Side-chain substitutions in a minibinder against a LuxR-type domain

The target is an HTH luxR-type domain-containing protein from Eggerthellaceae, or possibly one domain of it. Its site spans several helices and neighboring loops, faced by a 94-residue minibinder. All structures and binding outcomes here are computed, not measured.

Target sequence: MCGGGFARNAVDEAAAAYGLTPRERDVLALLLQGRDGMAIHRLLGISYNTVKTHLKHIYGKCGVASRQQLVSLVHGDSGLLSA

Starting binder: EEEEEEEVNLDDPATGLRAFRNLLRNLVRIYRRIRRGPVSRTLLRIIMRAIRRSGEIGAKYGGNREFRRDIRRRRRIVRLIRRVLARKAREQRQ

In silico complex, binder last:
Amino acid sequence: MCGGGFARNAVDEAAAAYGLTPRERDVLALLLQGRDGMAIHRLLGISYNTVKTHLKHIYGKCGVASRQQLVSLVHGDSGLLSA
Amino acid sequence: EEEEEEEVNLDDPATGLRAFRNLLRNLVRIYRRIRRGPVSRTLLRIIMRAIRRSGEIGAKYGGNREFRRDIRRRRRIVRLIRRVLARKAREQRQ
């Protein structure tokens, strides 16, 4: 299936490129929407400790140390974060 | 008073090695994907940043014997990825 998945899913392209699991992809998508770990915990119905574990794995897989670095890696330096 | 849940300490060698090996595994996966399919502008940015980031970690630990084999493998796979990207750029212009 070309086109549709490609057009919607920078998150899916990042997840495929960095080998993220489906749950890690879900966490990444919420992070890129601006959700914090507490919101992610509630929205996904998983413990806060599990969210923290997913974040550590995502950061390690992507070679970044922070949420800001992760956002820049996936979205690029658009200037929205430079205010 | 104990949680720094939003950061990963890449100055820790064990954490750095795990991240480097994950990035190396990802570079191999990228290589196999781009040989068979198209490379979008989004995917290209992700690839170039993955290459850059793996180089930064490799350079940070260049004197560390535990990283030596993985650094050599990273150099080889990056060269292969760059060759594929160059070929695809020529194909897209035609």

Each round changes the best design so far, initially the starting binder, and is compared with it. Substitutions always belong to the binder.

What happens to binding with I46H? I46, in helix 2, rests against target E13, A14 and Y18. Binding likely goes down, and no reliable pose emerges. Polar histidine probably suits this largely nonpolar patch less than isoleucine does.

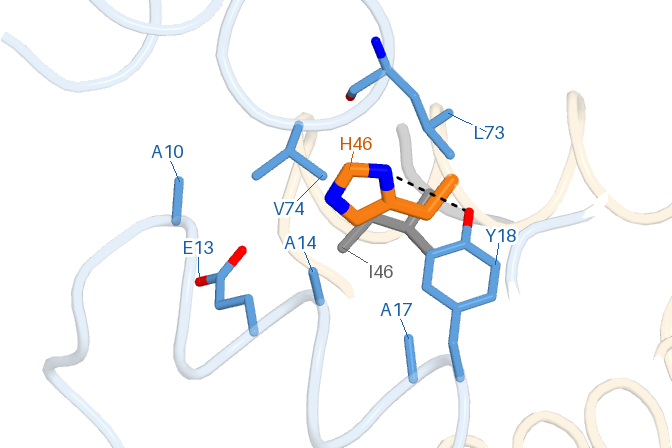
I46H near target E13, A14 and Y18, with the old side chain gray, the new one orange and target residues blue. The close-ups each come from a single predicted structure, whose polar contacts are dashed; the discussion ignores those that don't recur across predictions.

Would discarding N26H/R29T/L43A mean missing a better binder? In helix 1, N26 contacts target A17 and Y18 and hydrogen-bonds to the Y18 and K61 backbones, while R29 grazes target A16 and G19. L43, in helix 2, makes a backbone hydrogen bond to target E13. No, predicted binding declines. Without a trustworthy pose, no single substitution can be blamed.

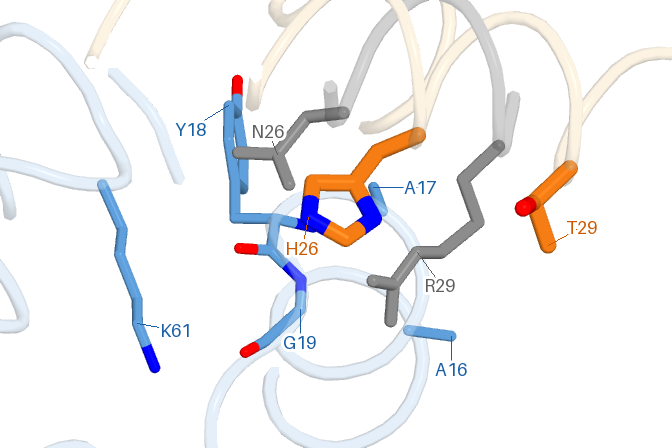
N26H and R29T near target A16, A17, Y18, G19 and K61.

Does R29Y compromise recognition of the target? R29 only brushes target A16 and G19. Yes, predicted recognition suffers, and the pose is uncertain. Such light contacts do not explain the loss, though a rigid ring may fit less easily than flexible arginine.

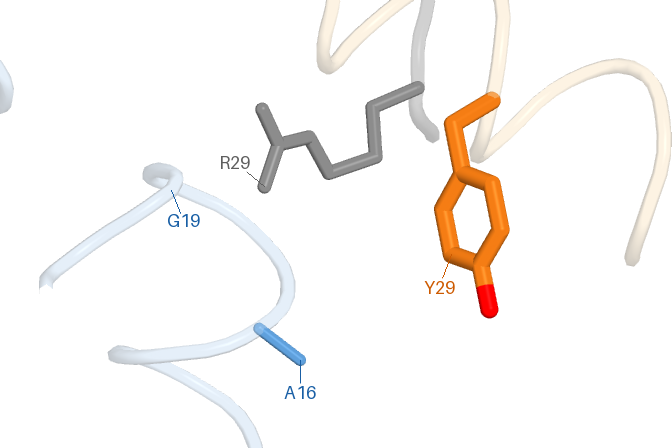
R29Y near target A16 and G19.

What does A19L do to binding? A19, in helix 1, lies against target G60. Predicted binding is essentially unchanged. Leucine also reaches target G63, but binder L23 loses target Y18 and C62, among other adjustments, so gains and losses may cancel.

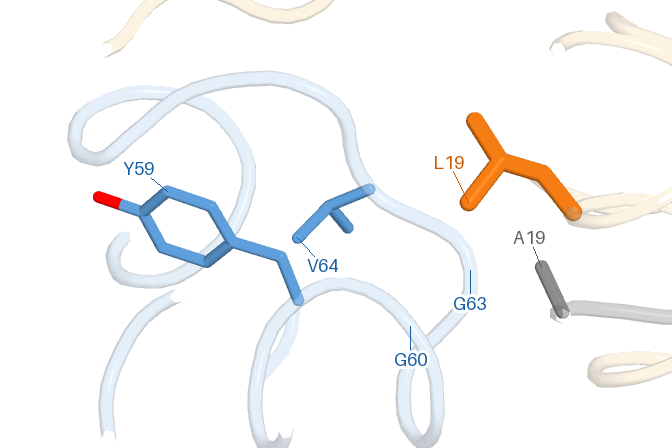
A19L near target Y59, G60, G63 and V64.

Weaker or stronger: the binder with R49K? R49, in helix 2, touches target L73 and G76 and hydrogen-bonds to the S72 backbone. Neither, the prediction says. Lysine keeps only the L73 contact, suggesting that arginine's hydrogen bond adds little.

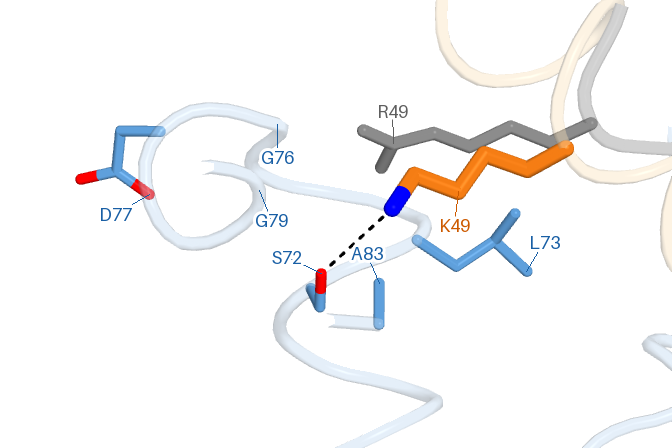
R49K near target S72, L73 and G76.

What happens to binding with V8I? V8, in the N-terminal loop, leans on target Y59 and pairs backbone to backbone with A65. Binding likely rises greatly, and this becomes the best design so far. Isoleucine preserves both interactions and adds side-chain contact with target K56 and A65, its extra carbon probably filling space valine leaves open. Binder N22 and R29 also gain hydrogen bonds to the target's G60 and A17 backbones, respectively.

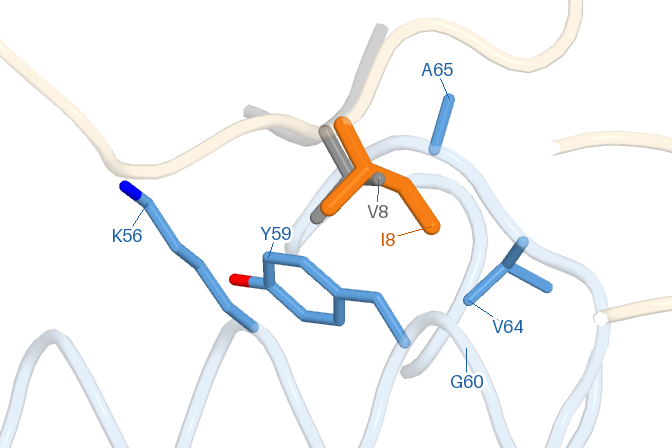
V8I near target K56, Y59 and A65.

Would dropping E5I/E6D/S40N mean missing a better binder? All lie in loops: E5 skims target R67 and Q68, E6 contacts K52, L55 and K56 with a salt bridge to K56, and S40 grazes E13. No, predicted binding falls. I5 finds no steady partner and N40 remains marginal. D6 keeps target L55 and makes a backbone hydrogen bond to Y59 but loses the lysines, so its shorter reach may contribute.

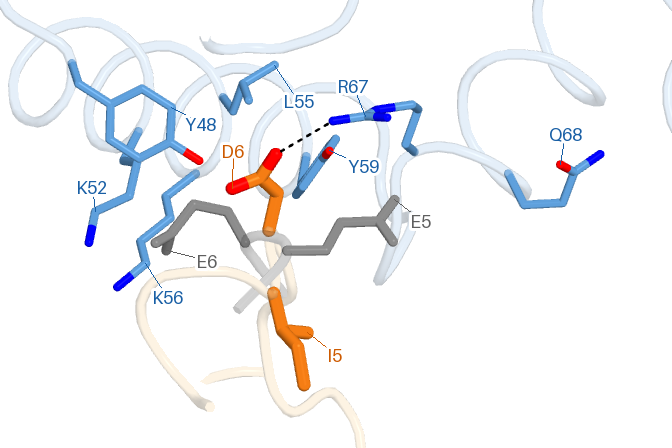
E6D and E5I near target K52, L55, K56, Y59, R67 and Q68.

Does I8Y/L10T/R49Q compromise recognition? I8 holds target K56, Y59 and A65, loop residue L10 covers V64 and A65, and R49 touches L73 and G76 while bonding to the V74 backbone. Yes, predicted recognition is severely compromised. Y8 loses the backbone pairing, T10 has no steady contact, and Q49 keeps only target L73. The loop seems dislodged, although the causes cannot be separated.

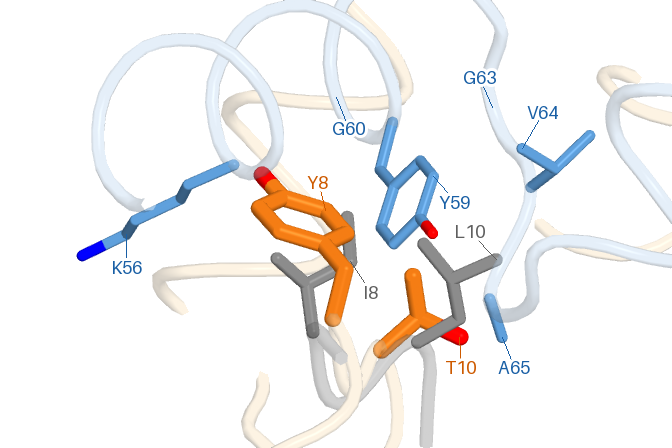
I8Y and L10T near target K56, Y59, V64 and A65.

What does R29M/R33E/R52A do to binding? In helix 1, R29 hydrogen-bonds to the target A17 backbone and R33 forms a salt bridge with E13. R52, in helix 2, has no regular partner. Predicted binding is badly impaired, with no dependable pose. Methionine cannot make arginine's side-chain hydrogen bonds, and E33 could repel target E13; either might contribute.

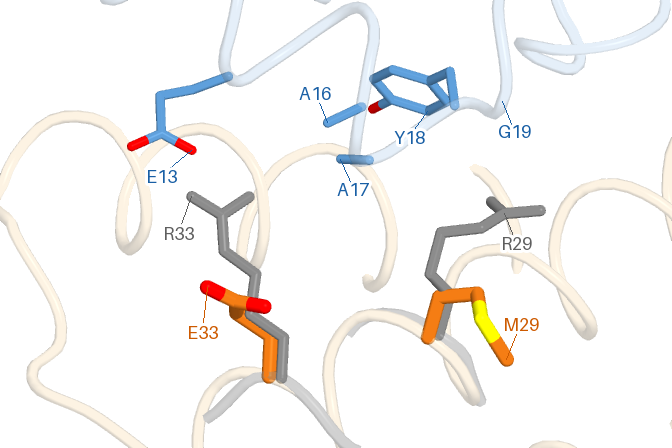
R29M and R33E near target E13 and A17, with the variant laid onto the earlier design's pose.

Weaker or stronger: the binder with L10H? L10 sits against target V64 and A65. Far weaker by prediction, and the binder cannot be placed reliably. A polar ring is probably a poor match for these nonpolar side chains.

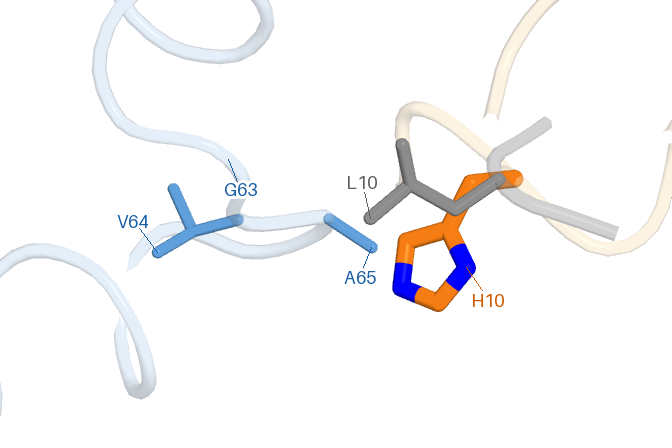
L10H near target G63, V64 and A65.

What happens to binding with L10I/I30L/L43I? L10 covers target V64 and A65, I30 in helix 1 meets A17, and L43 grazes E13. Binding likely drops sharply, and the pose moves. L30 keeps target A17 and I43 meets E13, but I10 loses steady contact. Branching next to the backbone may be unsuitable at position 10, though this round does not isolate it.

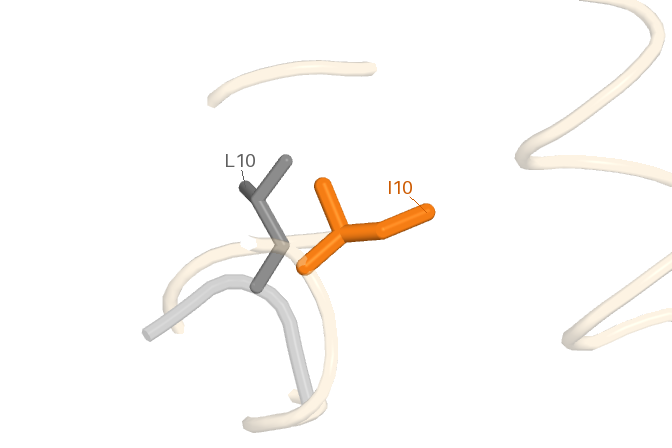
L10I, with the old binder laid onto the new pose and no target residue close enough to draw.

Would discarding E3R/E7D/N26S mean missing a better binder? In the loop, E3 has no steady partner and E7 touches target S66. N26 contacts target A17 and Y18 and bonds to the K61 backbone. Yes, it is predicted to bind better and becomes the best design so far, retaining V8I. R3 stays free, D7 keeps target S66, and S26 bonds to the A17 backbone while touching Y18. Binder E5 gains a salt bridge to target K52 as E6 loses its own to K56. Serine may fit more comfortably, but the credit belongs to the set.

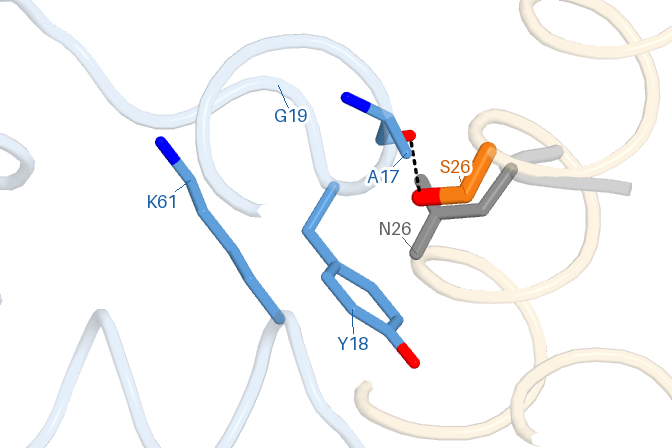
N26S near target A17, Y18, G19 and K61.

Does I8Y/A19F/S40G compromise recognition? I8 now contacts target K56, Y59, V64 and A65, while A19 grazes G60 and G63, and S40 grazes E13. Yes, predicted recognition falls steeply and the binder shifts. F19 lies against target Y59, G60 and G63, and G40 has no steady contact. Y8 again lacks the backbone pairing with target A65, hinting that it is too bulky, although it is never tested alone.

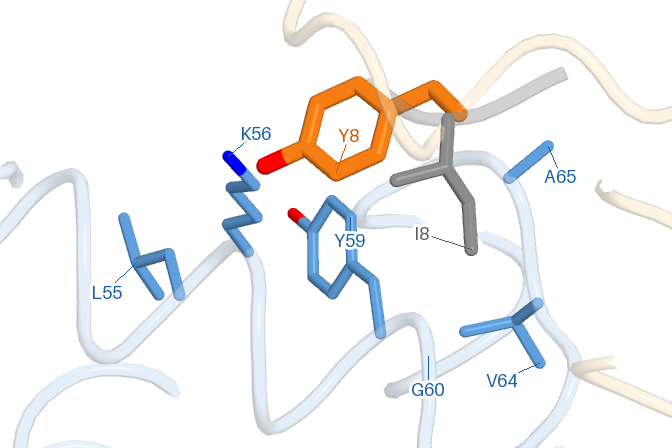
I8Y near target K56, Y59, V64 and A65.

What does E6M/N22Q/L43P do to binding? E6 lies along target K52, L55, K56 and Y59. N22, in helix 1, contacts G60 and K61 and bonds to the G60 backbone, while L43 brushes E13. Predicted binding is greatly impaired. M6 touches target Y48, K52 and L55, Q22 loses the hydrogen bond, and P43 has no steady contact. Lost charge, the lost bond or proline's disturbance of helix 2 could each matter.

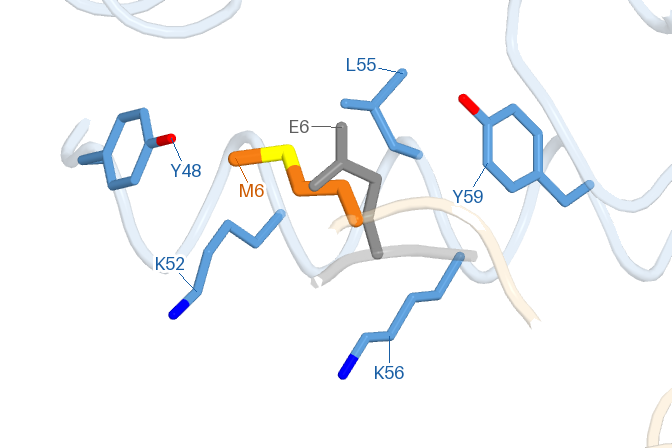
E6M near target Y48, K52, L55, K56 and Y59.

Weaker or stronger: the binder with I8L/R49A/A50N? I8 holds target K56, Y59, V64 and A65. R49 meets target L73 and bonds to the V74 backbone, and neighboring A50 touches Y18. Neither; predicted binding is about the same. L8 keeps target K56, Y59 and the backbone pairing, A49 keeps L73, and N50 keeps Y18. Preserving these core interactions may suffice, unless opposing effects cancel.

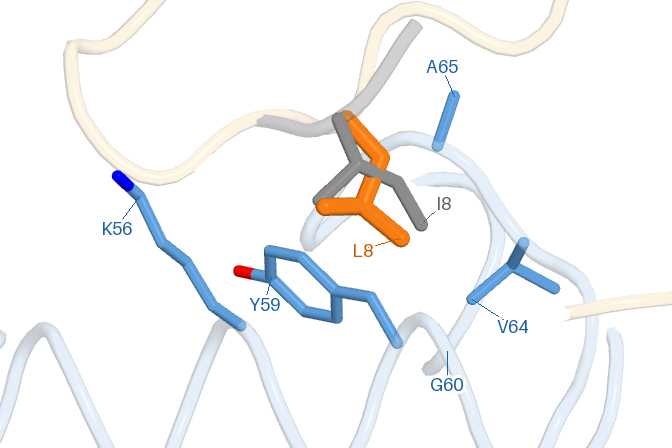
I8L near target K56, Y59, V64 and A65.

What happens to binding with R52A alone? R52 has no lasting target contact. Binding likely stays put. Alanine makes no steady contact either, which points toward R29M or R33E as the cause of the earlier combined loss.

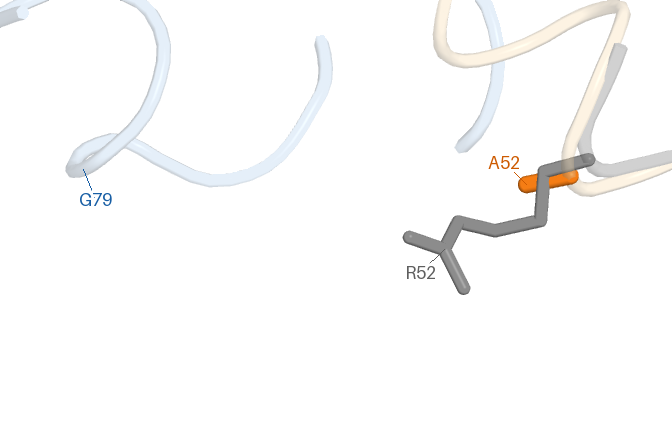
R52A near target G79.

Would dropping S26Y mean missing a better binder? S26 bonds to the target A17 backbone and touches Y18. No, predicted binding declines heavily, leaving no credible pose. This close approach to the target backbone probably leaves no room for a ring, consistent with the earlier variant containing N26H.

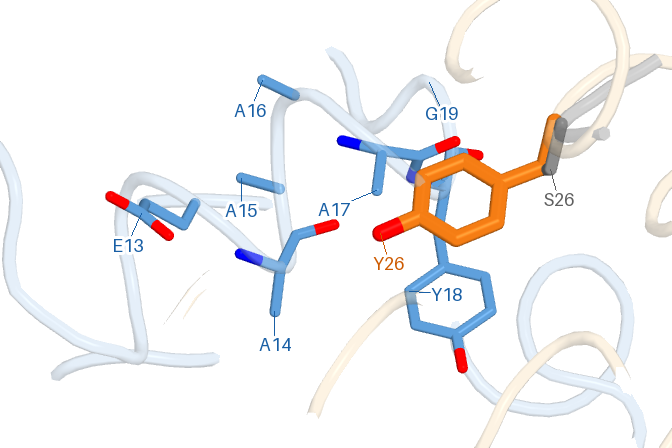
S26Y near target A17, Y18 and G19, with the variant laid onto the earlier design's pose.

Does L10V compromise recognition? L10 rests on target V64 and A65. Yes, predicted recognition is much poorer, and the pose changes. V10 loses steady contact, and binder E5 and E6 release target K52. Since isoleucine and threonine also lose contact here, leucine's reach and shape seem to matter beyond hydrophobicity alone.

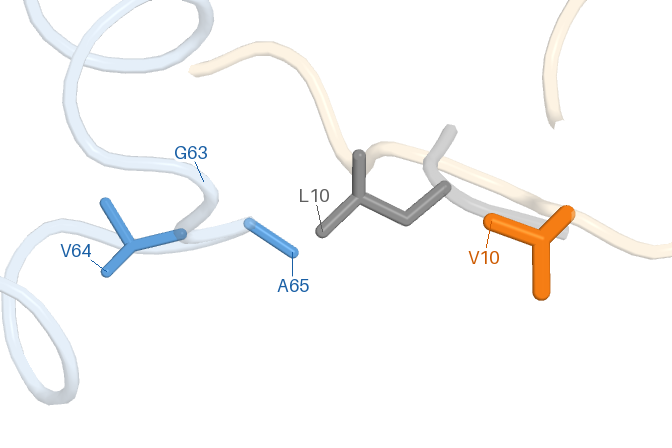
L10V near target G63, V64 and A65.

The best design overall carries E3R/E7D/V8I/N26S. It has a confidently modelled interface and is predicted to bind far better than the start.

Final binder: EEREEEDINLDDPATGLRAFRNLLRSLVRIYRRIRRGPVSRTLLRIIMRAIRRSGEIGAKYGGNREFRRDIRRRRRIVRLIRRVLARKAREQRQ

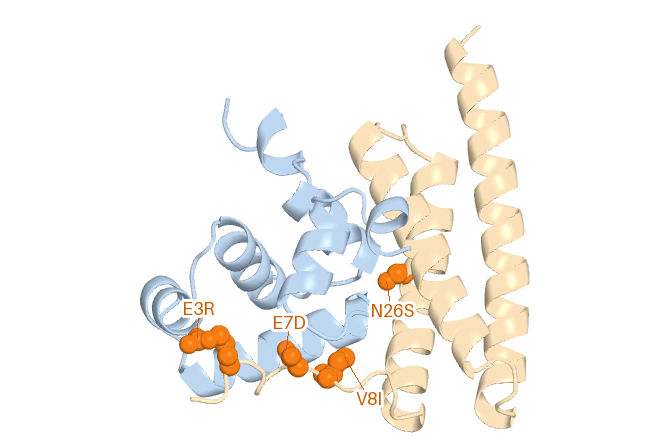
The whole final complex, with the target pale blue, the binder pale orange and side chains that differ from the start as orange spheres.

The predictions favor a loop anchored by binder positions 8 and 10. Position 8 suits isoleucine, and perhaps leucine, against target K56 and Y59, with its backbone paired to A65. Position 10 wants leucine over target V64 and A65. Glutamates at 5 and 6 complement the target's K52 and K56 region, though their individual value is untested.

Along the binder's helices, the predictions favor a small polar residue at 26, arginine at 29 and nonpolar isoleucine at 46, all facing the target stretch from E13 to G19. N22 and R33 appear worth keeping, on evidence from combined substitutions only, while positions 19, 49 and 52 tolerate some change. The choices to avoid are tyrosine at 26 or 29, histidine at 46, any of the tested replacements for L10, and probably tyrosine at 8.